# Nanobody substitutions against a Bacillus DUF1934 protein

The target was a DUF1934 domain-containing protein from Bacillus, possibly a single domain of it.

Target sequence: MMKNGVPVQIHVHNVIQQGDDQNVIEFWTTGYYSTKDGATYIQYEEEHDFGHVKSLLKWTENELYIMRSGAVKMRQRFIEQQQTISNYETQYGTFRLATLTKSLGISTNQTDNRGTLKVHYDLNIGEEKHVHTLTIEYKEEQS

Starting nanobody, numbered sequentially along the chain: EVQLVESGGGVVQPGGSLRLSCVASRITVIRSAMAWYRQTPGNQRDWLATIGLYNIKFYADSVKGRFTVSRDNAKNTVYLQMNSLRPEDTALYYCRDERSGYWGQGTLVTVSS

This is the structural model for those sequences.
């Protein structure tokens, strides 16, 4: 459990383009930040389309994982200019995810426990194709 | 509180088509998995179709190929297009927000000659 990490405020902003439709998913939440064995972790909870999930972000200098568990189960691996394959599991079935990372920007300040993750990627799932521009910002929570 | 209002039900001949609408308030349909169910008297509600966050769509075998789920995010509305309707499709049709578990009040579809 990541309960014993540094409390952080988290801002998630995702622009999803599908054909001519553009939709924005944006929210603020709190979670925990930690480091272990050369990797950085952020854990928070969110309401996803089928319900409540725990989200875990893990990154190093050149790759990012986003993992969700609860009402859905998914794991996406982002490596700049590479396609990765994973599954999206729901109560109605499992879909294959093909994630093509166009760019991955990681800008962090470990002295202040803050940072910005930016991921621009294509997602293919079933017969659907989206373009995502995902920005996640975190900042140590002031009590 | 989530509110879901179905409309578009009515009487139609076998082989006909009908489009149901579900207008949502106090949620944004793009952020939820939205589903359609139907119920005949004395029976449990049967799941028909669901549209999820990634516009991925799921269908029960009984309606696959005849029913299409979709949504219009600008109108905060989910649709069920029903084609090639049969007498056994006669039921009360409900939409449901799978994220919150809330149900609409339903719209009646009658398929008879």
């Amino acid at each position: 459990m990541m309960k014993n990490g540094v409390p952080v405020q988290i801002h998630v902003h995702n622009v999803i383009q599908q054909g001519d439709d553009q939709n924005v998913i944006e929210f603020w939440t709190t979670g925990y930040y930690s480091t272990k064995d050369g990797a950085t972790y952020i854990q928070y909870e969110e309401e996803h389309d089928f319900g409540h999930v725990k989200s875990l972000l893990k990154w190093t200098e050149n790759e990012l994982y986003i993992m969700r568990s609860g009402a859905v189960k998914m794991r996406q691996r982002f490596i700049e200019q590479q396609q990765t394959i994973s599954n999206y599991e729901t109560q109605y079935g499992t879909f294959r995810l093909a994630t093509l990372t166009k760019s991955l920007g990681i800008s962090t300040n470990q002295t202040d426990n803050r940072g910005t993750l930016k991921v621009h990627y294509d997602l293919n799932i079933g017969e659907e194709k989206h373009v995502h521009t995902l920005t996640i910002e975190y900042k140590e929570e002031q009590s | 509180e989530v509110q879901l209002v179905e409309s578009g039900g009515g009487v139609v001949q076998p082989g006909g088509s009908l489009r149901l609408s579900c207008v949502a308030s106090r949620i944004t349909v793009i952020r939820s998995a939205m589903a359609w169910y139907r119920q005949t008297p004395g029976n449990q509600r049967d799941w028909l179709a669901t549209i999820g966050l990634y516009n991925i769509k799921f269908y029960a075998d009984s309606v696959k190929g005849r029913f299409t789920v979709s949504r219009d995010n600008a109108k905060n509305t989910v649709y069920l297009q029903m084609n090639s309707l049969r007498p056994e499709d006669t039921a009360l049709y409900y939409c449901r927000d799978e994220r919150s578990g809330y149900w609409g009040q339903g719209t009646l579809v009658t398929v008879s000659s």

All structures and binding outcomes described here were computed, not measured.

## Trial 1

Three substitutions in the binder's CDR2, Gly52 to Glu, Leu53 to Ser and Ile56 to Leu, were together predicted to improve binding, and this design became the parent. Ser53 gave up leucine's packing against target Ile25 but added a side-chain hydrogen bond to target Asp49. Leu56 kept only target Tyr88 among isoleucine's partners, and Glu52 put a negative charge near Asp49, normally a liability. The binder also shifted on the target, and no single substitution could be credited.

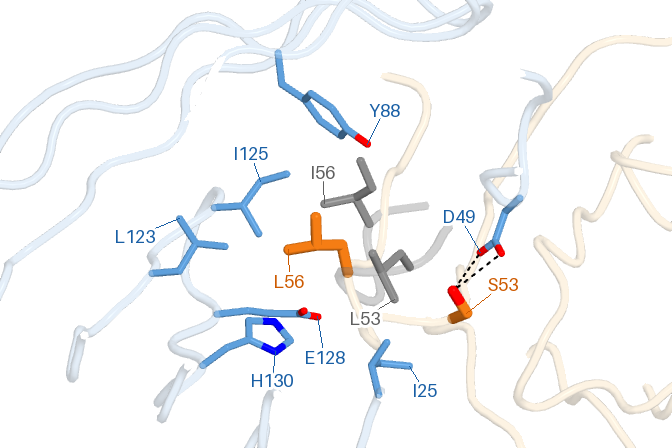
Leu53 to Ser and Ile56 to Leu, with old side chains in gray, new ones in orange, and target residues including Ile25, Asp49 and Tyr88 in blue. These views use one predicted model apiece and draw its polar contacts as dashes; the text goes by what most predictions agree on, which may be fewer bonds.

## Trial 2

Leu56 to Ser, in CDR2, was computed to be unfavorable and was dropped. Leucine had rested against target Tyr88, whereas serine only grazed target Ile125 and His130. Binder Glu52 gained a hydrogen bond to Tyr88, but a small polar side chain at 56 probably left this hydrophobic surface poorly covered.

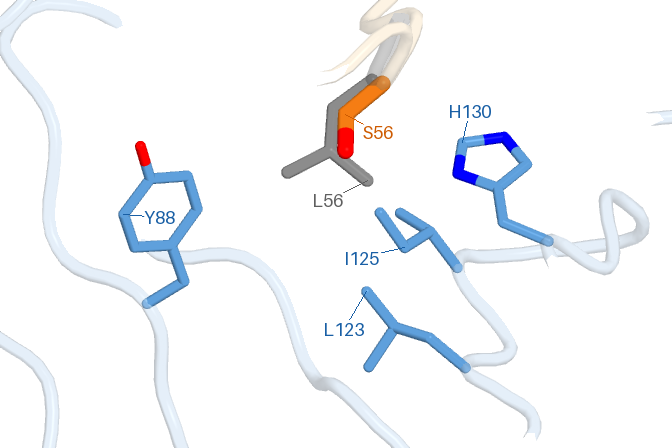
Leu56 to Ser, with target Tyr88, Leu123, Ile125 and His130.

## Trial 3

With Ser53 to Tyr and Tyr59 to Trp in CDR2, plus Arg99 to Pro in CDR3, predicted binding was much weaker, so the parent stayed. Tyr53 reached target Ile25 and Phe27 but lacked serine's side-chain hydrogen bond to target Asp49. Proline removed Arg99's salt bridge to that same aspartate, while position 59 remained peripheral. The added packing apparently could not make up for the polar partners that Asp49 lost.

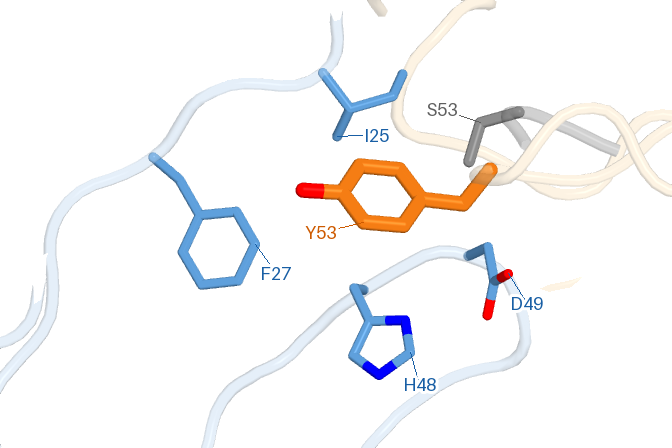
Ser53 to Tyr, with target Ile25, Phe27 and Asp49.

## Trial 4

Glu52 to Gly in CDR2 and Glu98 to Asp in CDR3 were predicted to impair binding greatly, and neither was kept. The shorter Asp98 hydrogen-bonded to target Gln91 and Tyr92 but no longer lay against target Phe50. Glycine removed the like charge beside target Asp49, so any relief from repulsion was evidently outweighed. Either glutamate, or both, may have been useful for its reach.

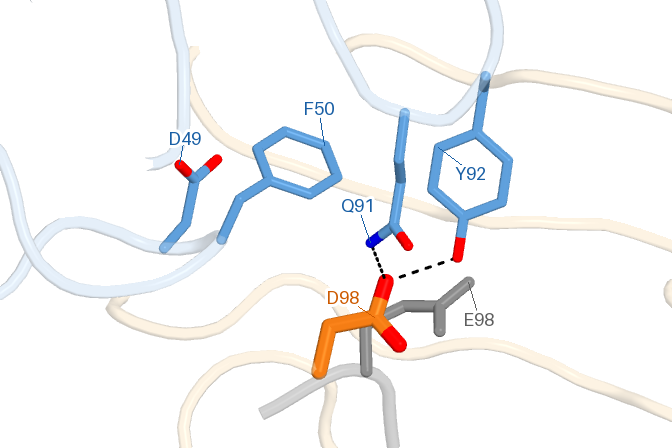
Glu98 to Asp, with target Phe50, Gln91 and Tyr92.

## Trial 5

Ala33 to Thr in CDR1, with Tyr54 to Arg and Tyr59 to Trp in CDR2, was computed to be strongly unfavorable, leaving the parent in place. Thr33 hydrogen-bonded to target Asp49, Arg54 formed salt bridges with target Glu46 and Asp49, and Trp59 met target Glu128. However, binder Arg99 lost its own bridge to Asp49, and binder Glu98 came off target Phe50. The new contacts may have displaced better ones.

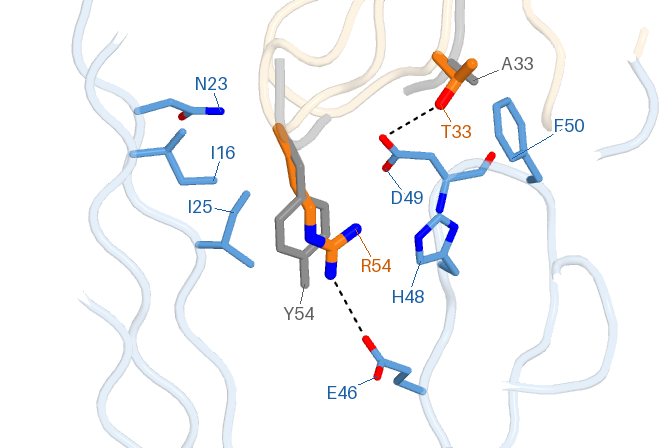
Tyr54 to Arg and Ala33 to Thr, with target Ile25, Glu46, Asp49 and Phe50.

## Trial 6

Ser32 to Arg in CDR1, with Ser53 to Ala and Asn55 to Pro in CDR2, gave weaker predicted binding and was set aside. Ala53 held target Asp49 only through a backbone hydrogen bond. Pro55 exchanged a hydrogen bond to target Gln18 for packing against target Asn23 and His130, and position 32 stayed marginal. Lost polar contacts, including binder Arg99's salt bridge, were a plausible cause.

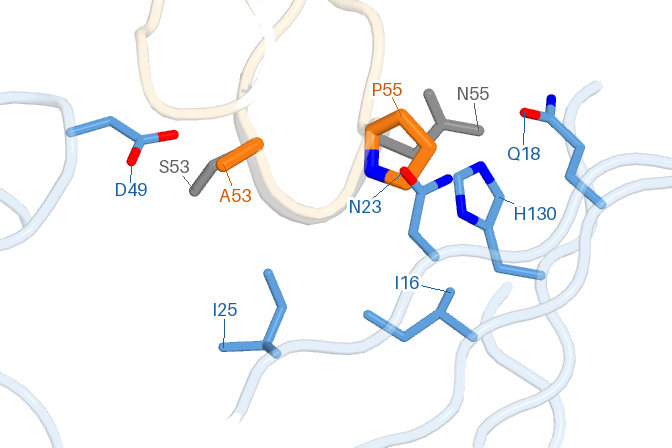
Ser53 to Ala and Asn55 to Pro, with target Gln18, Asn23, Asp49 and His130.

## Trial 7

Asn55 to Phe and Phe58 to Arg in CDR2, with Arg96 to Ser in CDR3, were predicted to impair binding severely and were discarded. The variant could not be placed reliably on the target, so its contacts were unknown. In the parent, Asn55 had hydrogen-bonded to target Gln18, Phe58 had sat against target Tyr88, Phe95 and Ile125, and Arg96 had made no consistent contact. A charge in that hydrophobic patch was one possible cause.

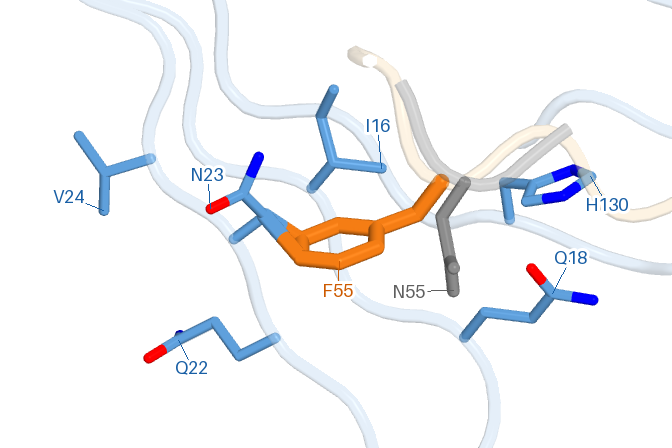
Asn55 to Phe, with target Gln18, Asn23 and His130.

## Trial 8

Ile30 to Thr and Ser32 to Tyr in CDR1, with Tyr59 to His in CDR2, were computed to be unfavorable, and the parent was retained. Thr30 largely lost isoleucine's contact with target Asn23, while positions 32 and 59 stayed at the fringe. Binder Asn55 and Lys57 also stopped hydrogen-bonding to target Gln18, so some of the cost may have been indirect.

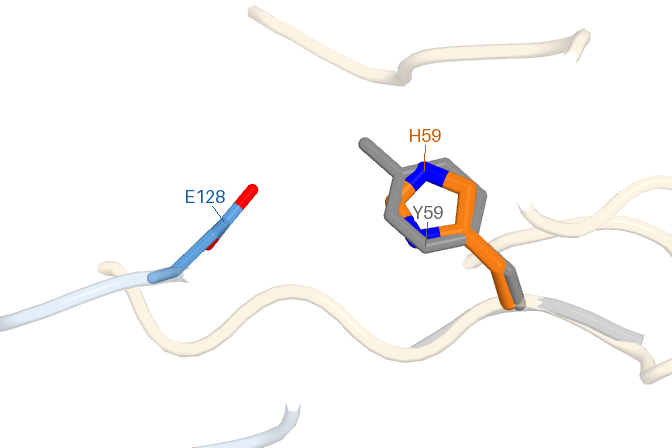
Tyr59 to His, with target Glu128.

## Trial 9

Ser53 to Ile, alone in CDR2, made predicted binding much weaker and was rejected. Isoleucine preserved the backbone hydrogen bonds and leaned on target Ile25 and Asp49, but had no hydroxyl to offer the aspartate. Salt bridges from binder Lys57 to target Glu128 and from binder Arg99 to Asp49 also disappeared. This isolated change suggested that a small hydrogen-bond donor suited the site beside the carboxylate better than hydrophobic bulk.

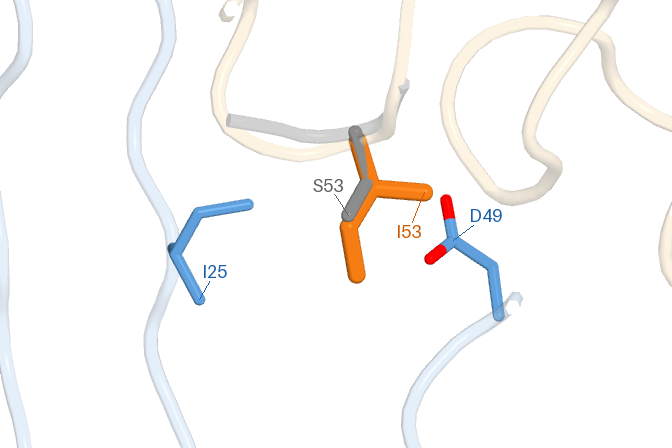
Ser53 to Ile, with target Ile25 and Asp49.

## Trial 10

Phe58 to Leu, in CDR2, was computed to be favorable and gave the new parent. Leucine kept contact with target Tyr88 and Phe95 and traded target Ile125 for Tyr92. In CDR1, Arg31 gained a salt bridge to target Asp49, and Ala33 a backbone hydrogen bond to it. The smaller hydrophobic side chain may have fitted better among the aromatic rings and let the binder settle differently.

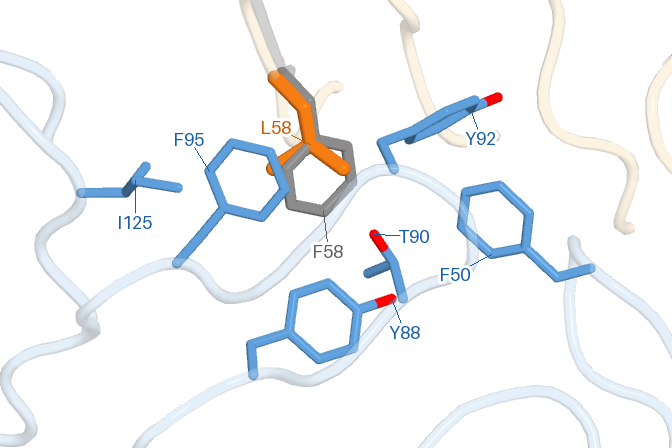
Phe58 to Leu, with target Tyr88, Tyr92, Phe95 and Ile125.

## Trial 11

Ser32 to Val in CDR1 and Ser53 to Thr in CDR2 were predicted to impair binding and were not carried forward. Thr53 retained serine's hydrogen bonds to target Asp49 and also pressed against it, while Val32 hardly reached the target. Binder Arg31 and Ala33 lost their new polar contacts with Asp49. Threonine's extra methyl group may have crowded the site, although valine could also have disturbed CDR1.

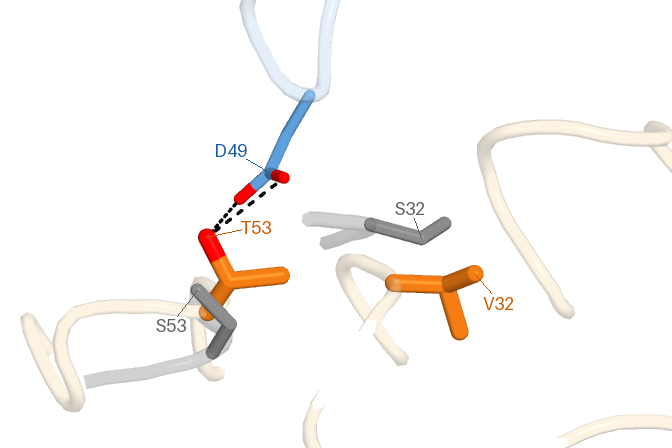
Ser53 to Thr and Ser32 to Val, with target Asp49.

## Trial 12

After Leu56 to Ile and Leu58 to Glu, both in CDR2, predicted binding was far weaker, and the parent stood. Ile56 kept leucine's partners and added target Leu123. Glu58 lost target Tyr88 and Tyr92, retaining only Phe95. A carboxylate on this aromatic patch seemed the likelier cause, though it was not tested alone.

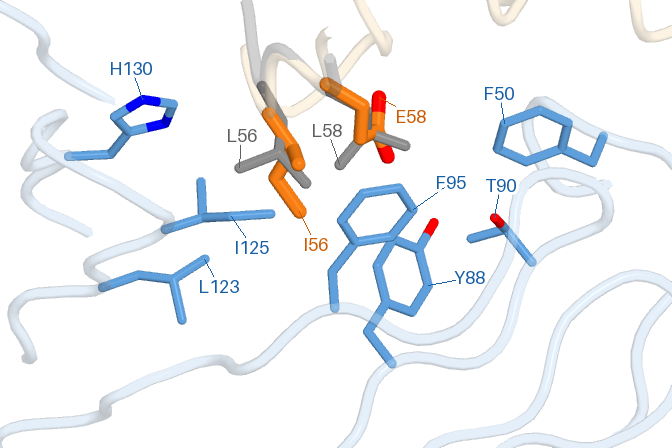
Leu58 to Glu and Leu56 to Ile, with target Tyr88, Phe95, Leu123 and Ile125.

## Trial 13

Tyr59 to Gln, in CDR2, left predicted binding about the same, so the parent was kept. Both side chains merely brushed target Phe95, suggesting that the ring at this position contributed little.

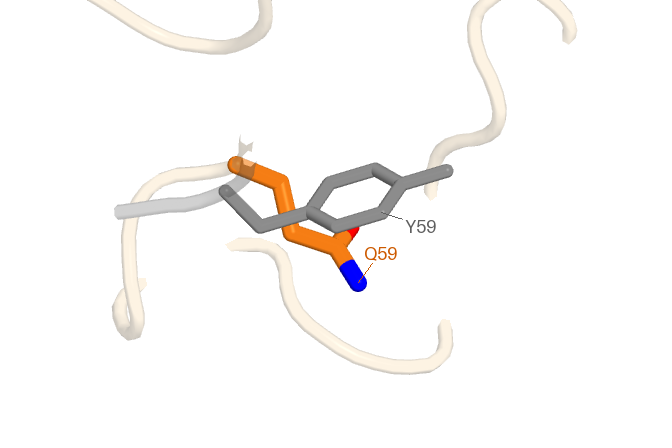
Tyr59 to Gln, with no target residue near enough to be drawn.

## Trial 14

The pair Ser32 to Arg in CDR1 and Tyr59 to Lys in CDR2 was computed to be unfavorable and was dropped. Arg32 found no stable partner, and Lys59 only skimmed target Phe95. Binder Arg31 and Ala33 again lost their polar contacts with target Asp49. As in trial 11, replacing Ser32 may have unsettled its neighbors.

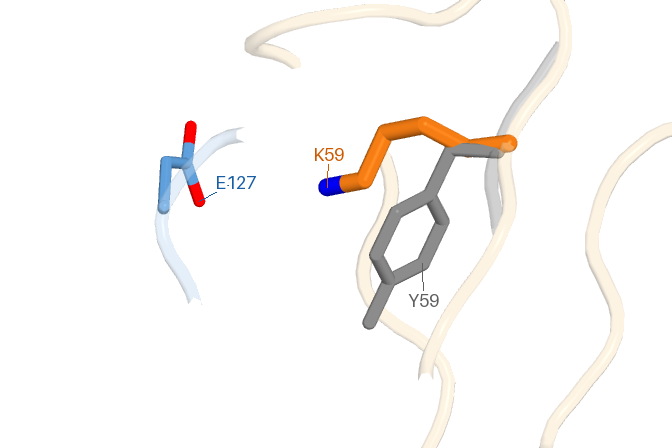
Tyr59 to Lys, with target Glu127.

## Trial 15

Tyr54 to Lys and Asn55 to Gly, both in CDR2, were predicted to improve binding and were adopted. Lys54 stayed against target Ile25 but lost target Ile16, and position 55 remained in only light contact. Binder framework residue Arg71 gained a hydrogen bond to target Asn23, while binder Arg31 and Ala33 lost their polar contacts with target Asp49, which were therefore dispensable here. The contacts did not clearly explain the gain. Lysine may have suited the acidic surroundings, or glycine may have eased the loop's turn.

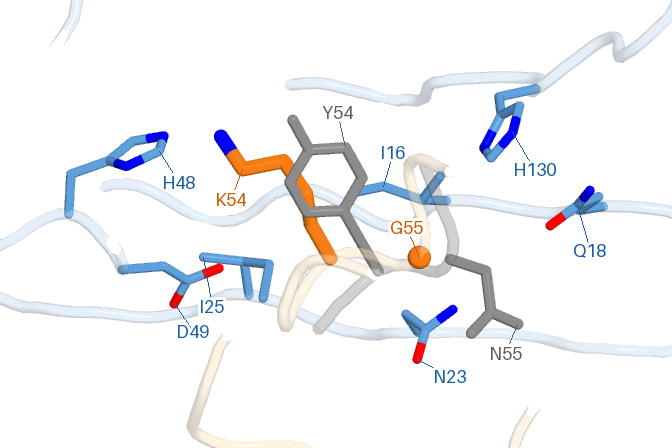
Tyr54 to Lys and Asn55 to Gly, with target Ile16, Asn23, Ile25 and Asp49.

## What the predictions favored

The best design came from trial 15, with far stronger predicted binding than the start. It carried Gly52 to Glu, Leu53 to Ser, Tyr54 to Lys, Asn55 to Gly, Ile56 to Leu and Phe58 to Leu.

Final sequence: EVQLVESGGGVVQPGGSLRLSCVASRITVIRSAMAWYRQTPGNQRDWLATIESKGLKLYADSVKGRFTVSRDNAKNTVYLQMNSLRPEDTALYYCRDERSGYWGQGTLVTVSS

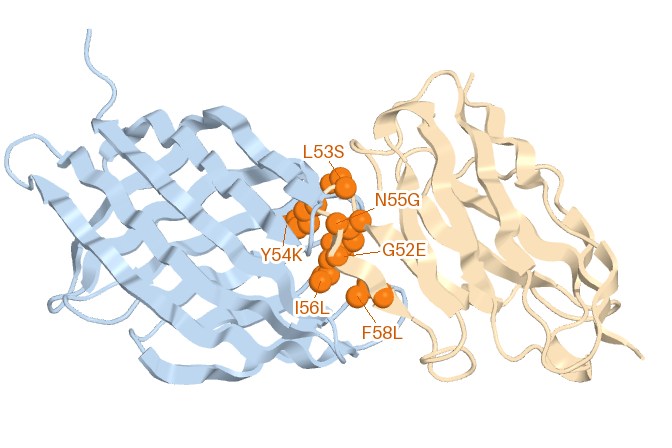
The final complex, with the target in pale blue, the binder in pale orange and side chains that differ from the start as orange spheres.

The predictions favored hydrophobic cover for target Tyr88, Tyr92, Phe95 and Ile125, supplied by binder Leu56, Leu58 and framework Trp47. In single substitutions, leucine outperformed serine at 56 and phenylalanine at 58. Beside target Asp49, they favored a small hydrogen-bond donor, Ser53.

The binder's Glu52 and Glu98 lay against target Phe50 and hydrogen-bonded to target Tyr88 and Tyr92 respectively, with binder Ala33 and Thr50 also touching Phe50. Lys54 and Gly55 were favored as a pair, and position 59 tolerated glutamine.

The predictions argued against hydrophobic bulk at binder position 53 and a small polar residue at 56. On evidence from combined substitutions only, they also argued against placing a charge at 58, shortening both glutamates or replacing Ser32.